# Designing a minibinder against TraX

The target is translin-associated factor TraX from leotiomyceta, a group of filamentous fungi. The binder is a helical miniprotein of 78 residues.

Target sequence: MAGVKRRHDGMVENESSQSETKSPYLPVFEAFRAQLDEHHDRRERIIKVSRDVTAQSKKIIFALQRVRELGKPIHASTSKQTTPMYATIRTLLQSIVPDLQGSNAYRYRANISAGLQEFMEAVIFQHYLETQQVMSFEDAQTQLPNGISLTYDDYALGLFDMTGELMRFAITYMATNGQLPGIARGAGPSHRSSILADMQDLRTAFEALDATKAHSLSRDFDNKLKTTRQSVEKVENGVYHMIVRGKERPKGWKPDFSSADAGRDSGEAVESR

Starting design: MSEREEIIEFIMEIVDSRDEFLLIRFLSFIIAHSSDPYIRDLIRELARRLPGDDKKYLKKIFKMMGGNELIEILEEAS

This is the structural model for those sequences.
Amino acid sequence: MAGVKRRHDGMVENESSQSETKSPYLPVFEAFRAQLDEHHDRRERIIKVSRDVTAQSKKIIFALQRVRELGKPIHASTSKQTTPMYATIRTLLQSIVPDLQGSNAYRYRANISAGLQEFMEAVIFQHYLETQQVMSFEDAQTQLPNGISLTYDDYALGLFDMTGELMRFAITYMATNGQLPGIARGAGPSHRSSILADMQDLRTAFEALDATKAHSLSRDFDNKLKTTRQSVEKVENGVYHMIVRGKERPKGWKPDFSSADAGRDSGEAVESR
Amino acid sequence: MSEREEIIEFIMEIVDSRDEFLLIRFLSFIIAHSSDPYIRDLIRELARRLPGDDKKYLKKIFKMMGGNELIEILEEAS
């Protein structure tokens, strides 16, 4: 008598009828629970990789800040530091390729974007230091494992942040050498470009993009464009001071980029990190 | 916790996730079985528990998917 009442099946506490003790839908809802659990697990894996890629990319960018010359391969001491960081990033991204197949690429796009943007900043900055050229979207895509698509938004936002690194490089170079960095990409009076001209071209391209009302970029875009304009202005002011003050000062004088113009390059340039 | 209660709390978790890919699959199943009294009673109980923002979100999805009978159940708890 007592044993019958203690435990009947552990899952159901209904005392009325056997035919009503189980839901005909319970296996279906358990299958949906498994899908929800996999969604949460996948999201967490992608978020973790995005954070780890961001951290490694920041280390690469920091190592690249010690570069002092344009237009040649990164010095062996620097590439010794960055090579394993790139390898770690590519391993991390490869680990979530299965999680980003088909519609999941769209479903989880926001969860990987920050990592991809920081990685784009690193690869585009290194390419610029080595070649004085902005890496194309197509070449930037080749830096990712097969199975991870680069969005134009993430490329553009990484490229915005790279302009802050160009500003920092240019200011440091001018303070040390008393001239604007850049290489002649050919002979002849009409050939090119300085780092300043390249930054001005990037600003013009971003301003044209703003005119098209790219909705997916609108909130971050405004802040990034403001920062890019300030970066360009800081380099322009540095050049102005070298030209005007150089005429007023003895040979060998170097401009002071920490002076009254410093207000334009405060916290805004740091925010690009 | 009863099996019914677990199912209701699970549905609330699916809704709260705002994962439209999973939610559309799940709600397609619910709409396909909308004549079943068991499913109708689940949606009735769900309507009593959901915050108003979650109800509005579900109504939006049901409108897109043709779940008019289930919208009526959600609205009776409003």
């Amino acid at each position: 008598m007592a044993g019958v009442k203690r435990r009947h099946d552990g899952m159901v506490e209904n005392e009325s009828s056997q035919s009503e003790t189980k839901s005909p839908y319970l296996p279906v809802f358990e299958a949906f629970r498994a899908q929800l659990d996999e969604h949460h697990d996948r999201r967490e894996r992608i978020i973790k990789v995005s954070r780890d890629v961001t951290a490694q990319s920041k280390k690469i960018i920091f190592a690249l800040q010690r570069v002092r010359e344009l237009g040649k391969p990164i010095h062996a001491s620097t590439s010794k530091q960055t090579t394993p960081m790139y390898a770690t990033i590519r391993t991390l991204l490869q680990s979530i390729v299965p999680d980003l197949q088909g519609s999941n690429a769209y479903r989880y796009r926001a969860n990987i974007s920050a990592g991809l943007q920081e990685f784009m900043e690193a690869v585009i900055f290194q390419h610029y230091l080595e070649t004085q050229q902005v890496m194309s979207f197509e070449d930037a895509q080749t830096q990712l494992p097969n199975g991870i698509s680069l969005t134009y938004d993430d490329y553009a936002l990484g490229l915005f942040d790279m302009t802050g690194e160009l500003m920092r490089f240019a200011i440091t170079y001018m303070a040390t050498n008393g001239q604007l960095p850049g290489i002649a990409r050919g002979a002849g009076p009409s050939h090119r470009s300085s780092i300043l001209a390249d930054m001005q071209d990037l600003r013009t391209a971003f301003e044209a993009l703003d005119a098209t009302k790219a909705h997916s970029l609108s909130r971050d875009f405004d802040n990034k464009l403001k920062t890019t304009r300030q970066s360009v202005e800081k380099v322009e002011n540095g050049v102005y001071h070298m030209i005007v003050r150089g005429k007023e000062r003895p040979k060998g004088w170097k401009p002071d980029f920490s002076s009254a113009d410093a207000g334009r390059d405060s916290g805004e340039a740091v925010e690009s990190r | 916790m009863s099996e019914r209660e677990e199912i209701i709390e699970f549905i609330m978790e699916i809704v709260d996730s705002r994962d439209e890919f999973l939610l559309i699959r799940f709600l397609s199943f619910i709409i396909a079985h909308s004549s079943d009294p068991y499913i109708r009673d689940l949606i009735r109980e769900l309507a009593r528990r959901l915050p108003g923002d979650d109800k509005k979100y579900l109504k939006k999805i049901f409108k897109m998917m043709g779940g008019n009978e289930l919208i009526e159940i959600l609205e009776e708890a409003s």

The site is a mostly helical surface of TraX. Target residues Y25, L26, V28, F29, F32 and L36 form a hydrophobic strip, with the loop residue S23 at one end and H39, S103 and R107 at the other. Every structure and binding outcome here comes from computation rather than measurement. Each mutant is built on the best design so far, called the current lead, and compared with it.

## Y38V

Binder Y38, in helix 3, rests against target S23 and Y25. Replacing it with valine is predicted to weaken binding. The mutant has no reliable pose, so its contacts are unknown, but valine may be too short to cover the same surface. The starting design remains the current lead.

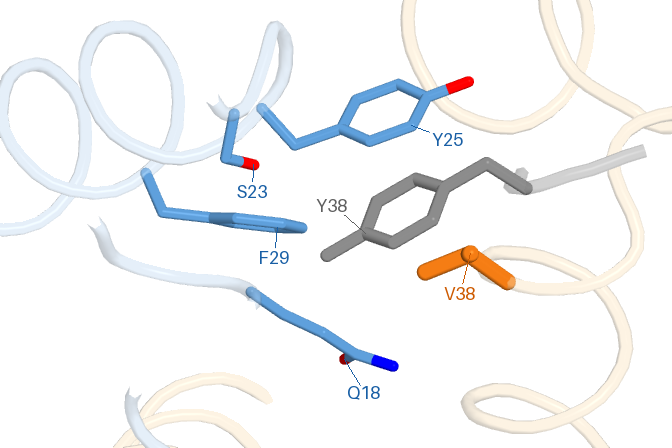
Y38V near target S23, Y25 and F29, with the old side chain in gray, the new one in orange and target residues in blue. Only one of the repeated predictions is pictured each time, with dashes for its possible hydrogen bonds; the text counts only contacts that most of the models share.

## L42A

One turn further along helix 3, binder L42 touches target F29. With alanine here, predicted affinity falls, and the mutation is dropped. Again the binder cannot be placed with confidence. Trimming leucine to a methyl group plausibly removes hydrophobic cover from the target ring.

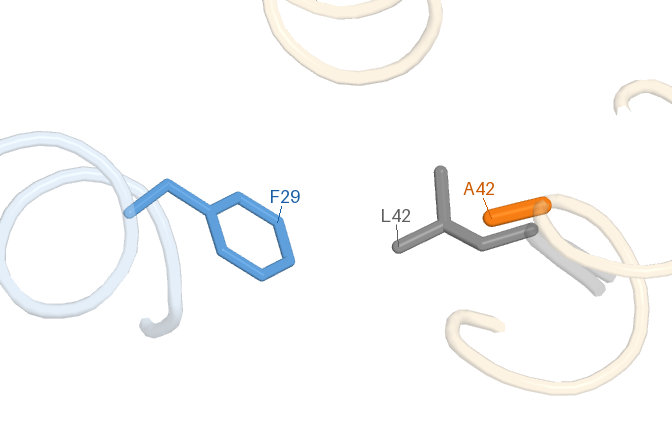
L42A beside target F29.

## Y38R and L42Q

This mutant puts polar residues in place of binder Y38 and L42, which together contact target S23, Y25 and F29. The pair is predicted to destabilize the complex and is discarded. No dependable pose emerges. Polar groups may suit this aromatic patch poorly, though neither mutation can be blamed individually.

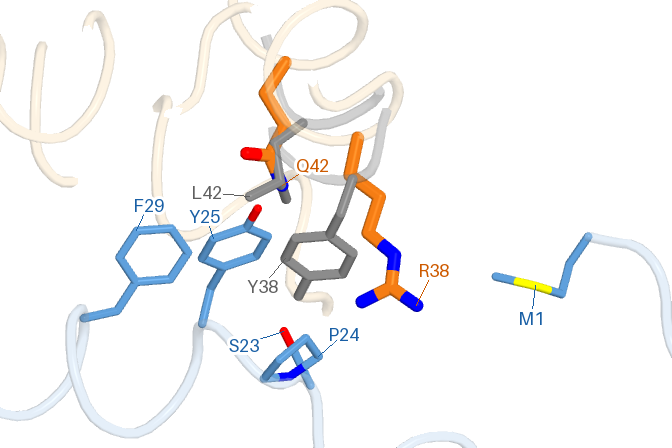
Y38R and L42Q near target S23, P24, Y25 and F29.

## I7W

Binder I7, in helix 1, lies against target L26 and F29. Tryptophan leaves predicted binding essentially unchanged, so isoleucine stays. The pose is too uncertain to show what the larger ring touches.

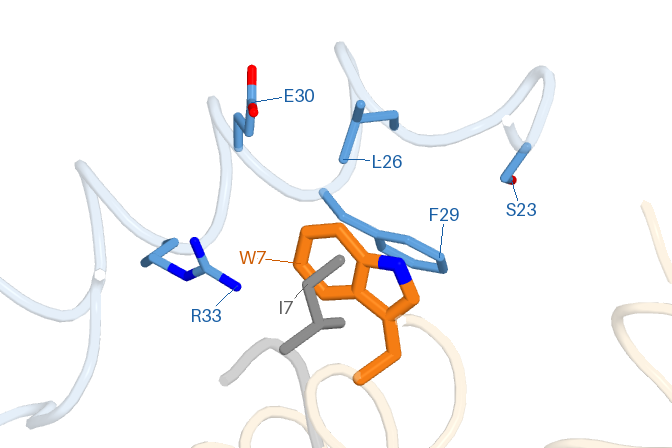
I7W among target S23, L26, F29, E30 and R33.

## L22I and R25P

Both mutations are in binder helix 2, where L22 contacts target Q35 and L36, and R25 hydrogen-bonds to target Q35. Together they are predicted to strengthen binding, and this mutant becomes the current lead.

I22 now meets target L36 and H39. P25 gives up the hydrogen bond and sits against target F32, while binder F29 loses its contact with that ring. A compact nonpolar residue may suit this spot better than a flexible, charged one, but the gain could come from either mutation or both.

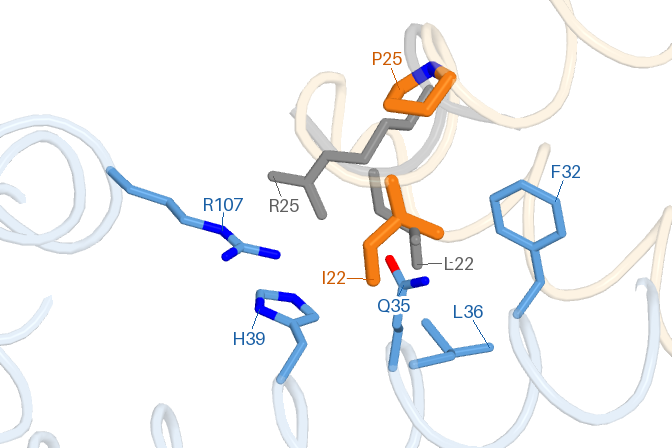
L22I and R25P with target F32, Q35, L36, H39 and R107.

## I7Q

In the current lead, binder I7 touches only target F29. Its glutamine mutant is superior by the score and takes over as the current lead.

Q7 still leans on target F29, and the differences lie elsewhere. Binder E3 gains a hydrogen bond to target S23, binder I11 reaches target F29, and binder I22 reaches target Q35. Binder I30 and L42 slip away from target F29. Glutamine may let helix 1 settle differently while its methylene groups keep the ring covered.

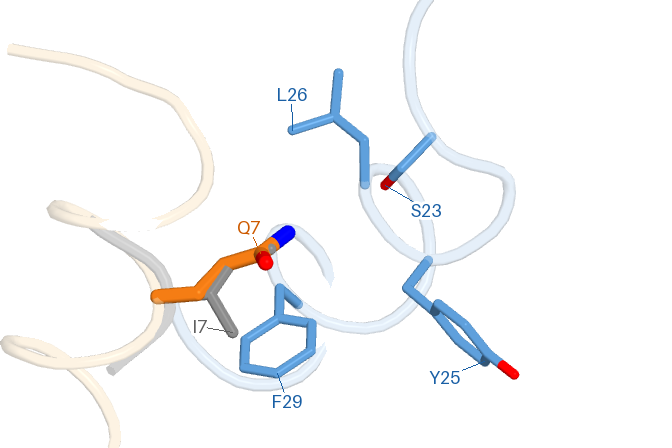
I7Q with target S23, Y25, L26 and F29.

## L42D

Binder L42 now only grazes target F29. The predicted effect of aspartate is negative, and leucine is retained.

D42 is just as marginal a contact. Binder Q7 and Y38 gain hydrogen bonds to target S23 and binder F21 gains contact with target S103, but binder E3 loses a hydrogen bond to S23 and binder F29 leaves target F32. A charge beside a hydrophobic patch probably carries a desolvation cost that the new bonds do not repay.

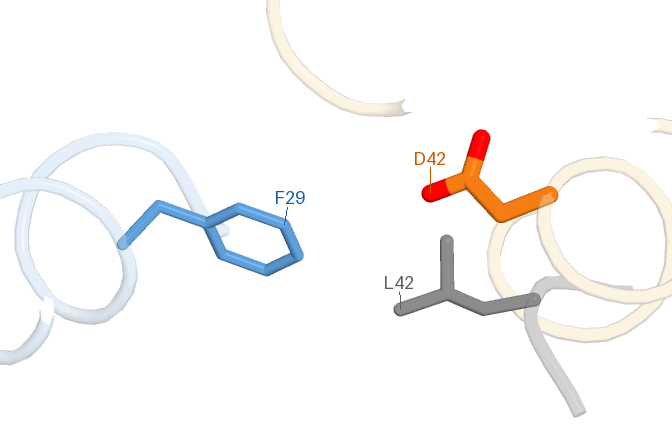
L42D next to target F29.

## D19N

Binder D19, in the loop before helix 2, touches target H39 and forms a salt bridge with target R107. Changing it to asparagine has no clear effect on predicted affinity, and the current lead stands.

N19 loses the salt bridge but stays against H39 and hydrogen-bonds to it. Binder L42 also returns to target F29. These gains may offset the lost charge pair.

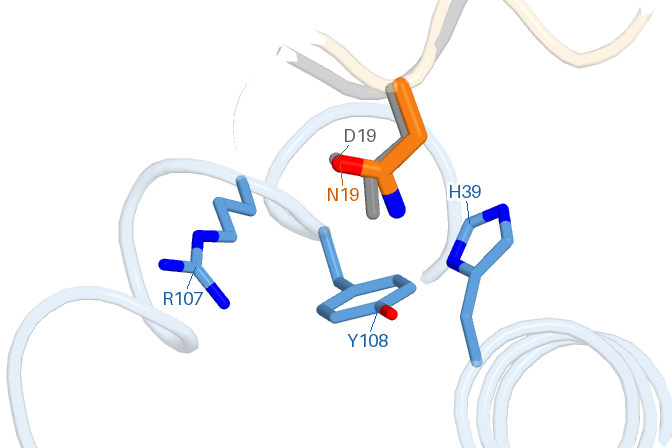
D19N with target H39, R107 and Y108.

## Q7P

Proline replaces binder Q7, which contacts target F29 from helix 1. This mutation is predicted to destabilize the complex and is not kept.

P7 still touches target F29, and binder L42 regains that ring, but the pose shifts. Binder E3 loses both hydrogen bonds to target S23 and its contact with target L26. Proline lacks a backbone NH, so it probably distorts the helix that positions E3.

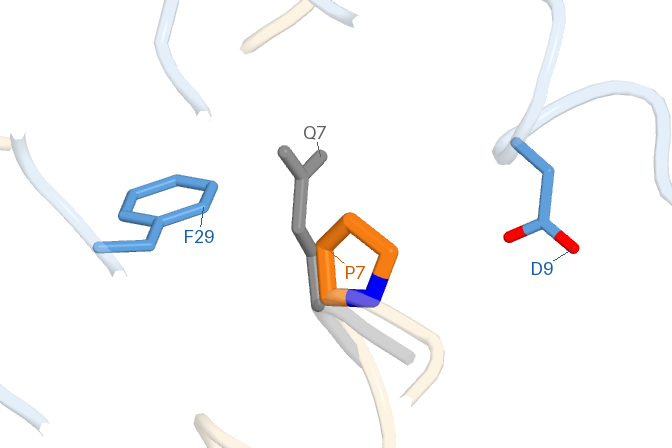
Q7P with target D9 and F29, the old binder overlaid on the new pose.

## F26D

Binder F26, in helix 2, lies against target F29 and F32. With aspartate in its place, the predicted effect is neutral, and phenylalanine stays.

D26 keeps only the F32 contact. Binder D19, I22 and P25 lose contacts with target H39, Q35 and F32, respectively, while binder E3 gains a hydrogen bond to the backbone of target L26. The contacts do not explain why a charge is tolerated here.

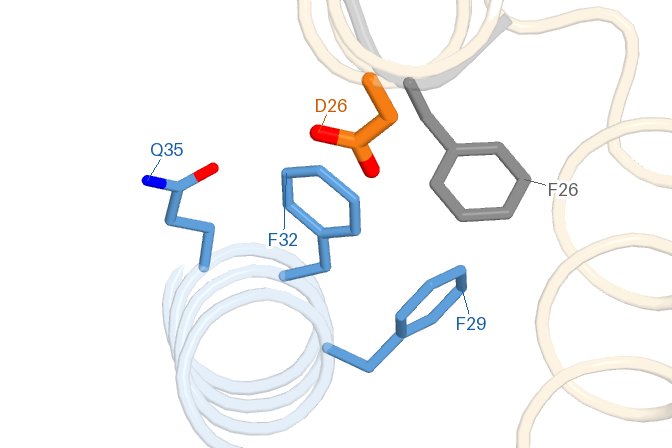
F26D with target F29, F32 and Q35.

## Q7H

Here histidine replaces binder Q7, a neighbor of target F29. The mutant is about equal by the score, so glutamine remains.

H7 touches both target Y25 and F29, while binder F29 loses target F32. Like glutamine, histidine is polar, medium-sized and compatible with a helix, which may be why the two perform alike.

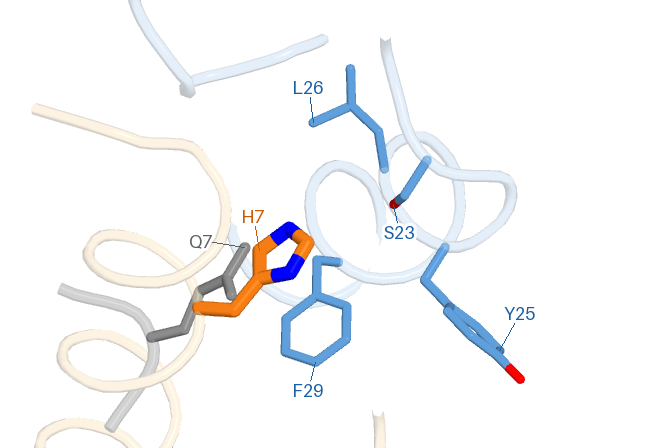
Q7H with target S23, Y25, L26 and F29.

## F10L

Binder F10, in helix 1, spans target F29, F32, R33 and L36. When it becomes leucine, predicted affinity rises, making this mutant the current lead.

L10 keeps all four contacts, and binder L42 closes onto target F29 again. The smaller side chain may fit this crowded spot more easily, allowing helix 3 to approach. Hydrophobic contact here evidently does not require a ring.

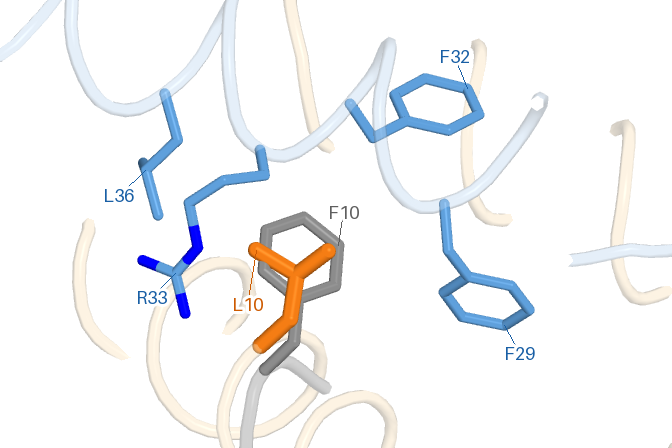
F10L with target F29, F32, R33 and L36.

## L42I and K60R

Binder L42 rests on target F29, whereas binder K60, in helix 4, has no persistent target contact. Mutating them to isoleucine and arginine is predicted to leave stability much as it was, and neither is adopted.

I42 only brushes target F29, and R60 makes no lasting contact. Both mutations preserve side-chain character, which probably explains the tolerance.

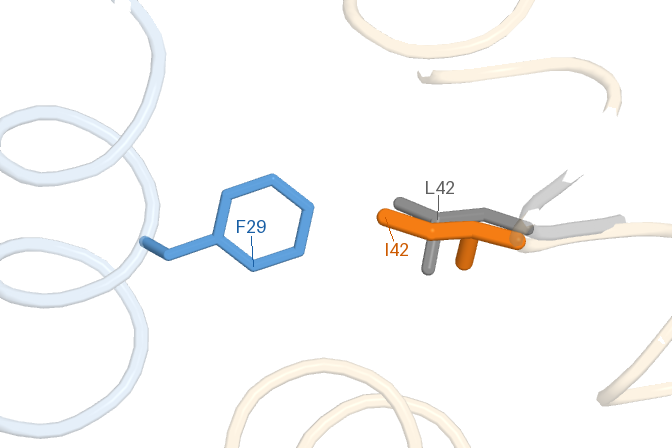
L42I beside target F29.

## E5D and K56E

Neither binder E5, in helix 1, nor binder K56, in helix 4, touches the target consistently. Shortening the first and reversing the charge of the second makes little difference to predicted binding, and the current lead is unchanged. The new residues also lack steady contacts, so they probably have little influence on the interface.

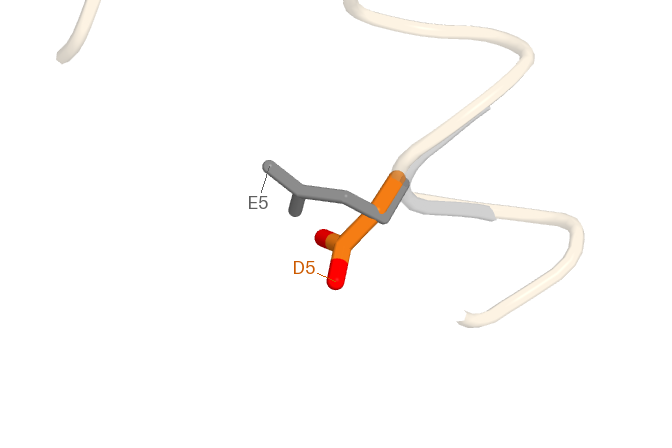
E5D, with no target residue close enough to draw.

## D19N with L10 present

Binder D19 still contacts target H39 and pairs with target R107, but the current lead now carries L10. In this background, asparagine is predicted to weaken binding, so aspartate is kept.

As before, N19 touches and hydrogen-bonds to H39 while losing the salt bridge. This time nothing is gained elsewhere, since binder L42 already contacts target F29. That may expose the cost of removing the charge, though the mixed results call for caution.

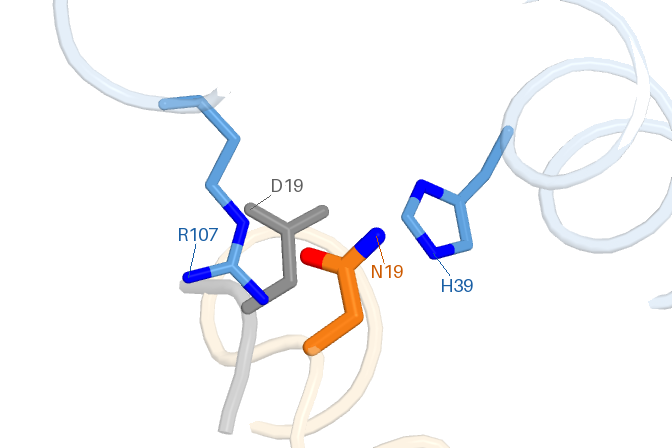
D19N with target H39 and R107.

## A32K

Binder A32, in helix 2, has no steady contact with the target. Lysine is predicted neither to strengthen nor to weaken binding appreciably, and it is not carried forward. K32 finds no lasting partner either, probably because it points toward solvent.

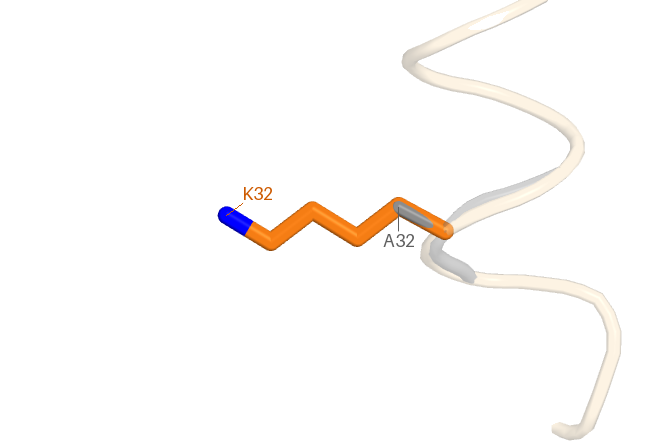
A32K with the old binder overlaid on the new pose and no target residue near enough to draw.

## The final design

The best design overall carries I7Q, F10L, L22I and R25P. It is far superior to the starting design by the score, and its interface is predicted with confidence.

Final sequence: MSEREEQIELIMEIVDSRDEFILIPFLSFIIAHSSDPYIRDLIRELARRLPGDDKKYLKKIFKMMGGNELIEILEEAS

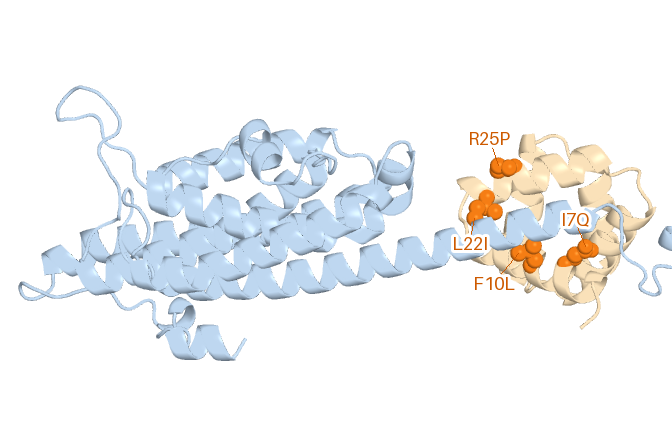
The whole final complex, with the target in pale blue, the binder in pale orange and side chains that differ from the start as orange spheres.

## What TraX wants from a binder

The predictions favor nonpolar cover along the target's hydrophobic strip. Binder L10, I11, F26, F29 and L42 surround target F29, while binder I22 and P25, introduced together, continue the cover over target F32 and L36. Leucine is preferred to phenylalanine at binder position 10, and position 42 appears to need a sizable aliphatic residue. Binder position 26 is unexpectedly tolerant of aspartate.

Around target Y25, the predictions favor keeping binder Y38, which is joined by binder F29, H33, I39 and a hydrogen bond from D36. Binder position 7 does best with a medium-sized polar residue, glutamine or histidine.

Acidic residues hold the edges of the modelled interface. Binder E3 hydrogen-bonds to target S23, binder E13 pairs with target R33, and binder D19 pairs with target R107, which binder F21 also contacts. Of these, only D19 is tested, and asparagine is at best its equal.

The predictions argue against proline at binder position 7, valine at 38, and alanine or aspartate at 42. The mutations tried away from the interface offer no predicted gain.